# Nanobody mutations at the surface of a DUF2493 protein

The chosen site on the DUF2493 domain-containing protein from Pseudomonadota posed a mixed chemical problem. Its helices displayed tryptophan, leucine and methionine beside polar and charged groups, while a neighboring strand and loop offered backbone atoms and further charges. A binder had to cover the nonpolar surface without stranding polar groups away from water.

Target sequence: MQRRDDAPAPIAPLLPTEAQQRAARLAGGHVVIVTGGRDYQDRERVFAALDKAHARKRITLLVHGCCLDKKTGEMIGADRWAHEWAEARGVKPEPHPANWELWGKSAGPMRNSQMARAGAHGCIAFPGGSGTANMIRNAEHHNIPVWRPFG

Starting nanobody: QVQLQESGGGLVQPGGSLRLSCAASGFISINPIMGWFRQAPGKEREFVAASDSTGTVTNYADSVKGRFTISTDNAKNTVYLQMNSLNSGDTAVYYCAAKETIFLPRGGVKQILYWGQGTQVTVSS

Here is the predicted structure of the unmutated complex.
């Protein structure tokens, strides 16, 4: 409000557009989404698949849905194993918990849409149910290649 | 600072239509989830509709399915609620809500829920 008449108006800080944010994210490294069942228990298979992918092209950001057990609040399933892998290998994890209390039954699909739209170079999908299928559809819709190492 | 501004409320006859708008600013997340809630006199605030930023994934309360449509304008960070076939049960203050997700530098997330000030919708003959 207190600017001199002869000075150009200061440009209000422009938030980066979604496209600019996605471009910066993808240019910053190799971003991989992991999805799989909340009941997927094979930690060794998750580690093996991620090690193989990481060896082929070093993963710099490991993205997952942060599936939580309702009773304990602990991370479970393929998301838990992917998160543990990221920590063990010095890869930055990026968990995306869904807000079921706020958005209801669509919170998971909304979170999955956010993950895909944020941008990723690839998606590794472990066996799972309808939530996993939804994440795969979102990845494919956004032209993110999907690898299913175990079907 | 995230700010939400609703508009489009008013007085309408039963069977009529209104379109609510919620303009959002100050988001630092890539694609926030936005939605609508309403609160009638003497009642708790209730969920109405929500959408991801693309409009691809939506959810509606059973009481409004088929009558209300949520949509988005990605370029303007604006969410809309088209309300058709309005009845007296739809009379309420309608609030826009948005969830901002901030990814922390060392991993993890911080989630912040923002509310607008509300816009009154009154369905009356």
């Amino acid at each position: 409000m207190q600017r001199r008449d002869d000075a150009p108006a200061p440009i209000a800080p422009l938030l980066p557009t979604e496209a600019q944010q996605r471009a910066a994210r993808l240019a910053g490294g190799h971003v991989v989404i992991v999805t799989g069942g909340r009941d997927y228990q094979d930690r060794e298979r998750v580690f093996a698949a991620l090690d193989k992918a990481h060896a082929r092209k070093r993963i710099t950001l490991l993205v997952h849905g942060c599936c939580l057990d309702k009773k304990t609040g602990e991370m479970i399933g393929a998301d838990r194993w992917a998160h543990e892998w990221a920590e063990a290998r010095g890869v930055k994890p990026e968990p995306h918990p869904a807000n079921w209390e706020l958005w209801g039954k669509s919170a998971g699909p909304m979170r999955n849409s956010q993950m895909a739209r944020a941008g990723a170079h690839g998606c590794i999908a472990f066996p799972g149910g309808s939530g996993t299928a939804n994440m795969i559809r979102n990845a494919e819709h956004h032209n993110i290649p999907v690898w299913r190492p175990f079907g | 600072q995230v700010q939400l501004q609703e508009s489009g409320g008013g007085l309408v006859q039963p069977g009529g239509s209104l379109r609510l708008s919620c303009a959002a600013s100050g988001f630092i997340s890539i694609n926030p989830i936005m939605g609508w809630f309403r609160q009638a006199p003497g009642k708790e605030r209730e969920f109405v509709a929500a959408s991801d930023s693309t409009g691809t994934v939506t959810n509606y309360a059973d009481s409004v399915k088929g009558r209300f449509t949520i949509s988005t304008d990605n370029a303007k960070n604006t969410v809309y609620l088209q309300m058709n076939s309005l009845n007296s049960g739809d009379t309420a203050v309608y609030y826009c809500a948005a969830k901002e997700t901030i990814f922390l530098p060392r991993g993890g997330v911080k989630q912040i829920l923002y509310w607008g000030q509300g816009t009154q919708v009154t369905v009356s003959s």

All structures and binding effects described here were computed, and none was tested at the bench. Each variant was built on and compared with the working design, the best found up to then; scoring above it meant better predicted binding. Nanobody numbering is sequential rather than by an antibody scheme, and all mutations were in the nanobody.

## CDR1 and CDR3

P32A+V109L altered two peripheral residues: P32 grazed target Q114, and V109 grazed target P95. The variant scored below the starting design. It had no reliable docked structure, and the faint original contacts did not explain why.

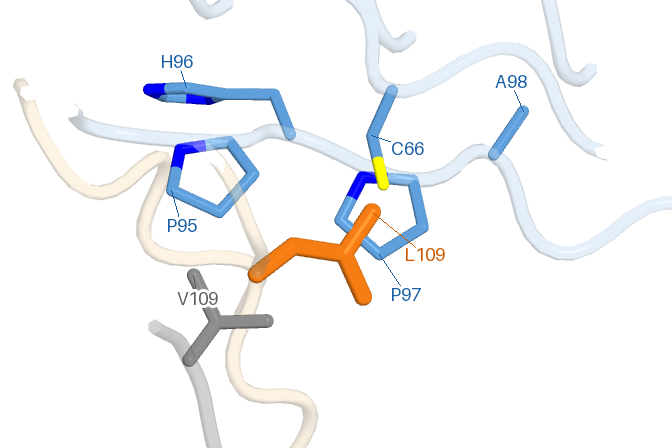
V109L laid onto the earlier pose near target P95, H96 and P97, with the old side chain gray, the new one orange and target residues blue. Here and below, any dashes link polar atoms that lie close in one sampled model; only those that persist from model to model count as bonds in the text.

In S29N+I33Y, S29 had only brushed target Q21, whereas I33 had nestled against target W103, M110 and Q114. This pair scored far below the working design and could not be placed with confidence. Tyrosine may have been too large for the space around I33, although its effect was not isolated.

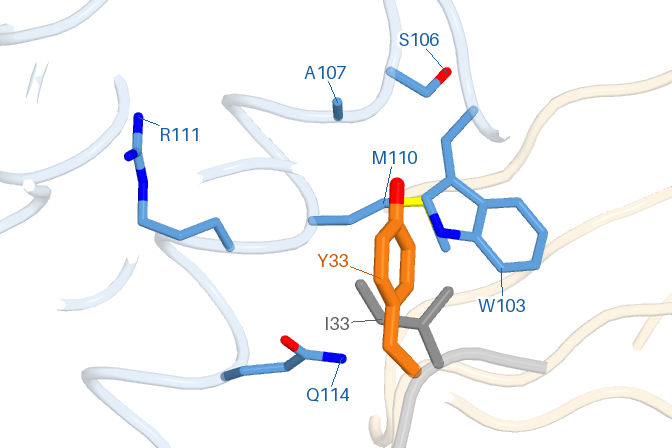
I33Y among target W103, M110 and Q114.

K99E+F103P replaced a lysine lying against target W103 and a phenylalanine touching target H96. The variant scored far above the starting design and became the working design. E99 kept the tryptophan contact and hydrogen-bonded to target N99 and W103, while P103 rested on target E94. Nanobody G108 also gained a backbone-to-backbone hydrogen bond with target P93, and nanobody Q111 met target P97. A carboxylate can accept hydrogen bonds from amide and indole NH groups, which lysine cannot, but proline may also have helped by reshaping the loop.

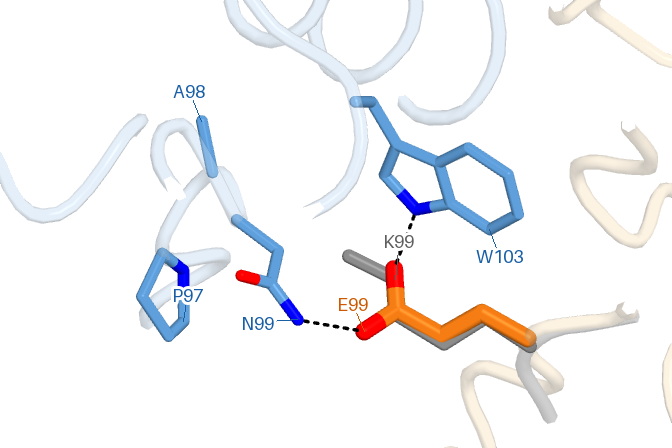
K99E beside target N99 and W103.

## CDR2 and the flanks of CDR3

V57G+G107W removed a side chain covering target P109 and M110 and enlarged a glycine at the fringe of target K92 and P93. The result fell far below the working design. W107 reached target H83, but G57 scarcely touched target M110, and the backbone bonds from nanobody T58 to target S106 and nanobody G108 to target P93 disappeared. The new aromatic contact apparently could not repay these losses.

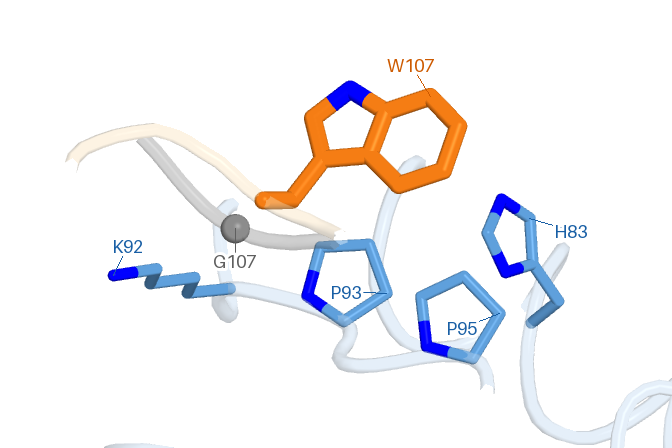
G107W near target H83, K92 and P93.

T54D+E99L+T101R changed a threonine resting on target R117, the glutamate bonded to target N99 and W103, and a threonine skimming target H96 and Q114. It scored far below the working design. D54 formed a salt bridge with target R117, and R101 hydrogen-bonded to target Q114 and the P97 backbone. However, L99 touched the tryptophan without either of glutamate's bonds, and nanobody Q111 left target P97. Those losses plausibly outweighed the added polar contacts.

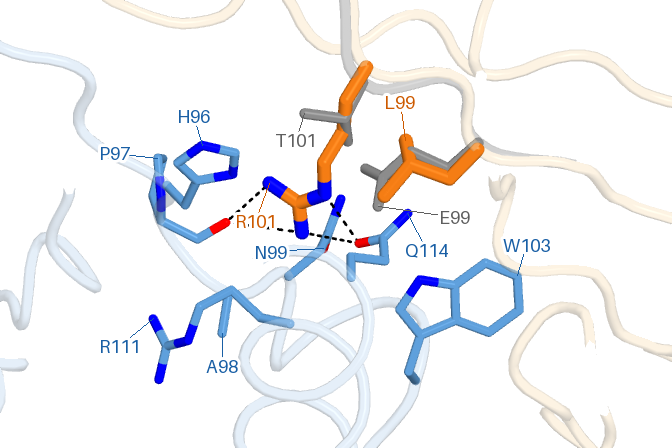
T101R and E99L among target P97, N99, W103, R111 and Q114.

With T54S+R106S, the residues replaced had leaned on target R117 and glanced off target K92, respectively. The variant scored about level with the working design and was not adopted. Both serines kept the same contacts, suggesting that neither the threonine methyl nor the long arginine side chain mattered much.

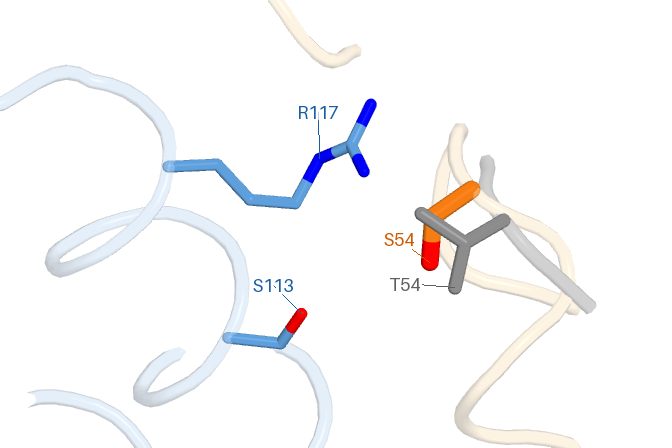
T54S near target S113 and R117.

S51G+T101D involved two light contacts, S51 with target M110 and T101 with target H96 and Q114. It scored below the working design. G51 remained marginal, while D101 gained a hydrogen bond to target H96. The contacts did not account for the decline; added flexibility or the cost of partly burying a charge were possibilities.

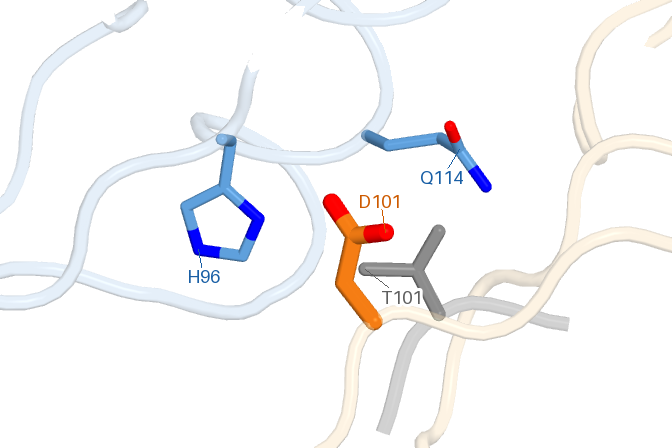
T101D near target H96 and Q114.

## The center of CDR2 and the tip of CDR3

Before D52Y+P103I+G108L, D52 touched target M110 and hydrogen-bonded to target S113, P103 lay on target E94, and G108 paired with the target P93 backbone. The triple variant scored far below the working design. No dependable pose emerged, so crowding by the larger side chains remained a conjecture.

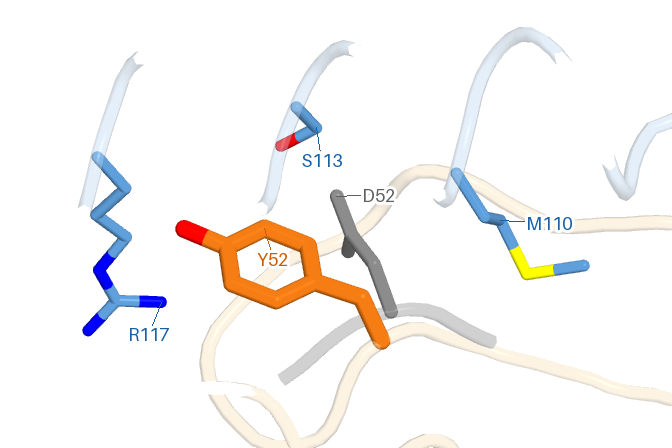
D52Y laid onto the earlier pose near target M110, S113 and R117.

D52I+N59Q+P103R revisited D52 and P103 and lengthened N59, which bonded to the target W103 backbone and touched target S106. This combination scored below the working design. I52 kept contact with target M110 but could not bond to target S113, and Q59 exchanged the backbone bond for one to target S106. R103 formed a salt bridge with target E94 but approached target R25, where repulsion may have offset the attraction.

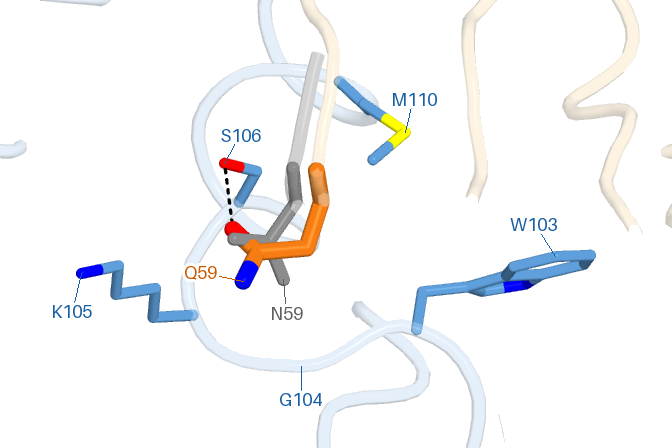
N59Q beside target W103, K105 and S106.

P103S+R106Q replaced the proline on target E94 and the arginine at the edge of target K92. Its score was essentially unchanged, and the working design was retained. S103 hydrogen-bonded to target E94, while Q106 stayed peripheral. Proline therefore seemed dispensable at nanobody position 103.

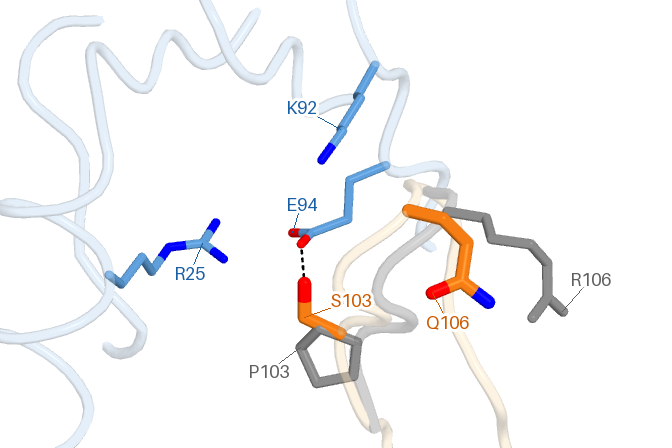
P103S and R106Q near target R25, K92 and E94.

A97G+G108A removed a methyl group that grazed target W103 and added one to the glycine paired with target P93. The variant scored far below the working design. G97 still grazed the tryptophan, but A108 lost the backbone pairing and only skimmed target P95. Nanobody P105 and P103 lost their contacts with target K92 and E94, and contacts around target Q114 were rearranged. The loop may have needed a backbone shape that glycine adopts most easily.

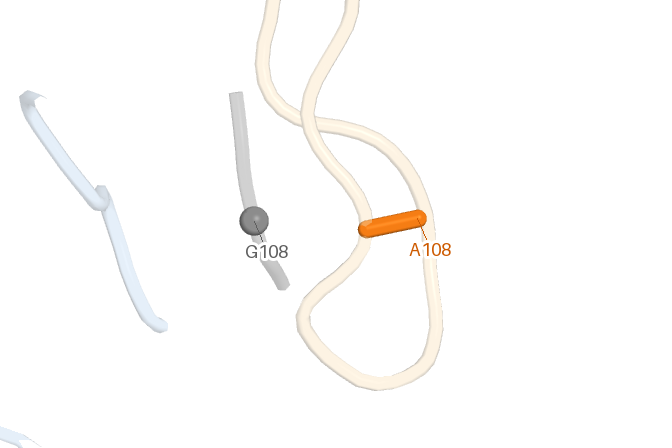
G108A, with the old binder laid onto the new pose and no target residue close enough to draw.

D52R+G108S again altered the aspartate at target M110 and S113 and the glycine at target P93. It scored far below the working design and yielded no trustworthy complex. Arginine near target R117 could have been repelled, and serine could have strained the loop. Every replacement of G108 had fared badly, though always alongside another mutation.

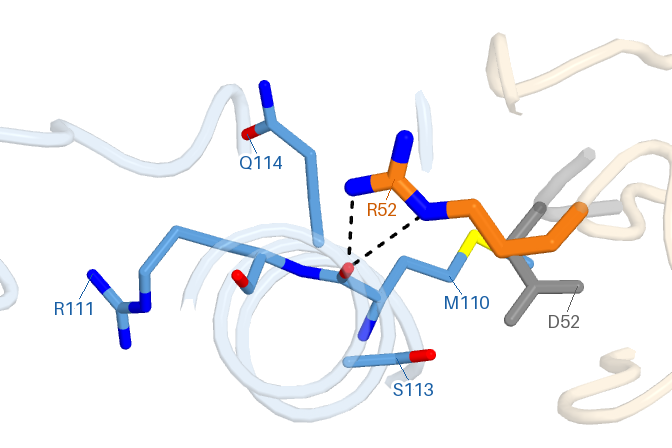
D52R near target M110, R111, S113 and Q114.

## The helical face and the strand edge

N31L+P32Y changed an asparagine that touched target Q114 and bonded to it through the backbone, together with the proline grazing the same residue. The variant scored above the working design and replaced it. L31 lay against target Q114 and A118, while Y32 remained barely engaged; nanobody I33 and A50 lost contact with target Q114 and M110, respectively. Leucine probably suited the nonpolar surface at target A118, although an effect of tyrosine on loop shape could not be excluded.

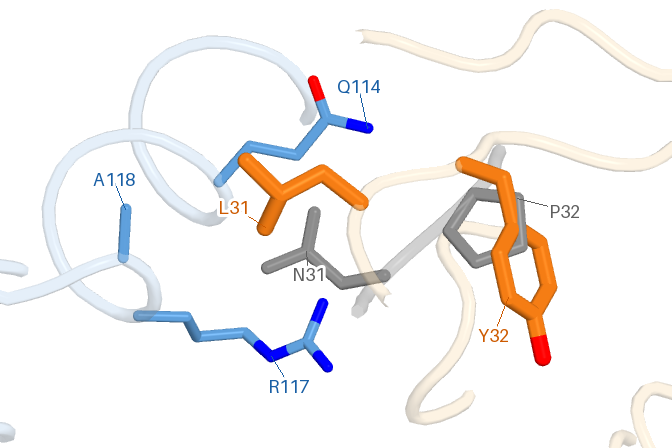
N31L and P32Y beside target Q114, R117 and A118.

D52Y+N59Y put aromatic rings in place of the residues bonded to target S113 and the W103 backbone. It scored below the working design. Y52 bonded to the backbone of target P109 and M110, and Y59 covered both residues and target S106. Meanwhile, nanobody V57 lost its hold on target P109 and M110, and nanobody T58 lost its bond to target S106. The rings appeared to displace useful contacts as they made their own.

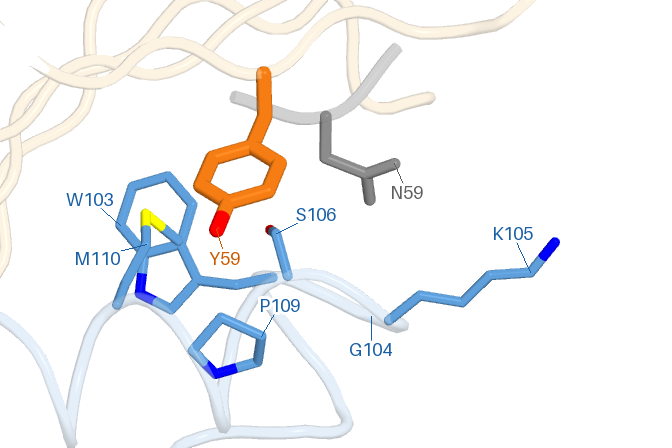
N59Y among target W103, S106, P109 and M110.

In I30S+V57I+V109I, I30 had contacted target E18 and Q21, V57 target P109 and M110, and V109 target E94 and H96. The variant scored above the working design and was carried forward. S30 hydrogen-bonded to target E18 and, through its backbone, to target R117, while both new isoleucines kept the valines' partners. Nanobody I28, L31 and T101 gained contacts with target L15, R117 and Q114, respectively. The bonds from nanobody D52, P105 and G108 to target S113, K92 and P93 were lost, so they were apparently not essential. A better polar match and fuller packing may both have contributed.

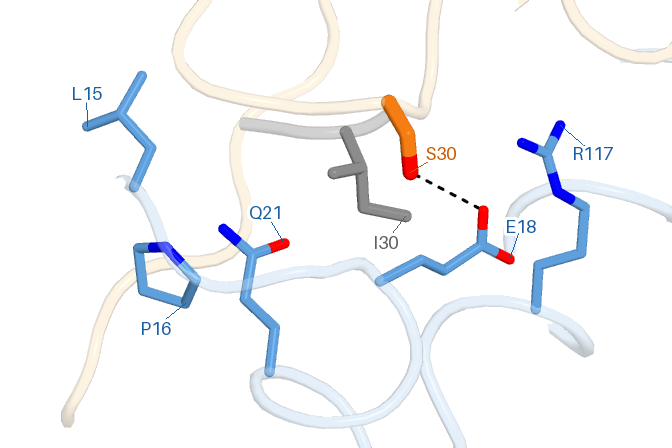
I30S near target L15, E18, Q21 and R117.

S53E+I109H replaced a serine hydrogen-bonded to target R117 and the isoleucine lying across target E94 and H96. The variant scored far below the working design. E53 formed a salt bridge with target R117, and H109 bonded to target H96 and the P95 backbone. However, nanobody I28, T54 and Q111 lost interactions with target L15, R117 and P97, respectively, suggesting that the new bonds came at the expense of the wider fit.

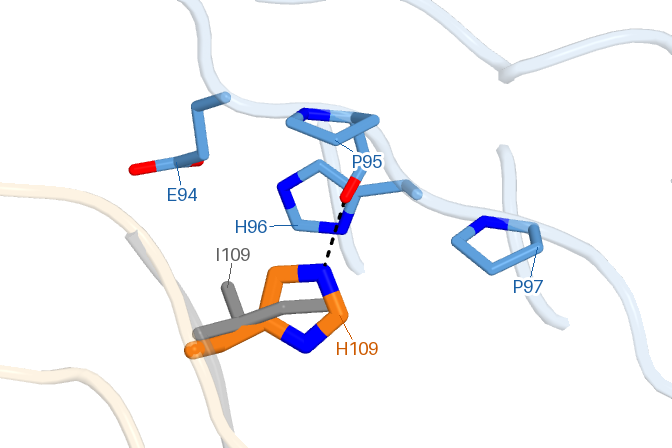
I109H beside target E94, P95 and H96.

## The assembled interface

The best design overall combined K99E+F103P, N31L+P32Y and I30S+V57I+V109I. It scored far above the starting nanobody, and its interface was predicted with confidence.

Final nanobody: QVQLQESGGGLVQPGGSLRLSCAASGFISSLYIMGWFRQAPGKEREFVAASDSTGTITNYADSVKGRFTISTDNAKNTVYLQMNSLNSGDTAVYYCAAEETIPLPRGGIKQILYWGQGTQVTVSS

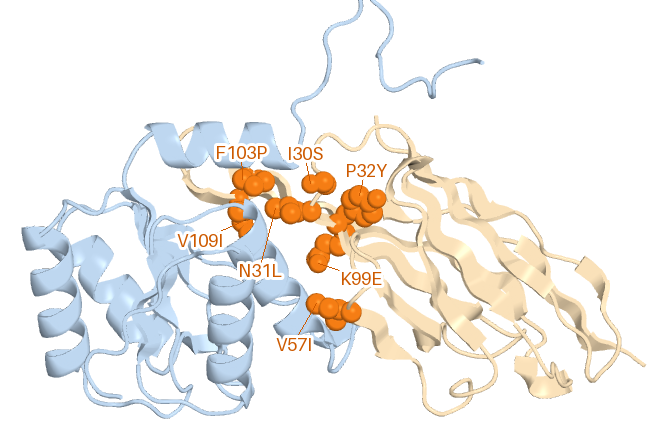
The final complex, with the target pale blue, the nanobody pale orange and side chains that differ from the start as orange spheres.

Because mutations always came in groups, individual preferences remained inferences. The predictions favored a nonpolar cradle of nanobody I33, F37, F47 and A50 around target W103, with nanobody L113 and W115 covering target L102 and nanobody E99 accepting hydrogen bonds from target N99 and W103. Aliphatic side chains suited nanobody positions 31, 57 and 109, facing target A118, P109/M110 and E94/H96, respectively. Small polar residues suited nanobody positions 30, 53 and 59, facing target E18, R117 and the W103 backbone. Glycine was favored at nanobody position 108, where it finally made a backbone bond to target E94, whereas positions 54, 103 and 106 tolerated serine.

The predictions argued against bulky residues at nanobody positions 33, 52, 59 and 107, against stripping the side chain from position 57, and against a purely hydrophobic residue at position 99. They gave no support to adding salt bridges with target R117 or E94 at the cost of established contacts.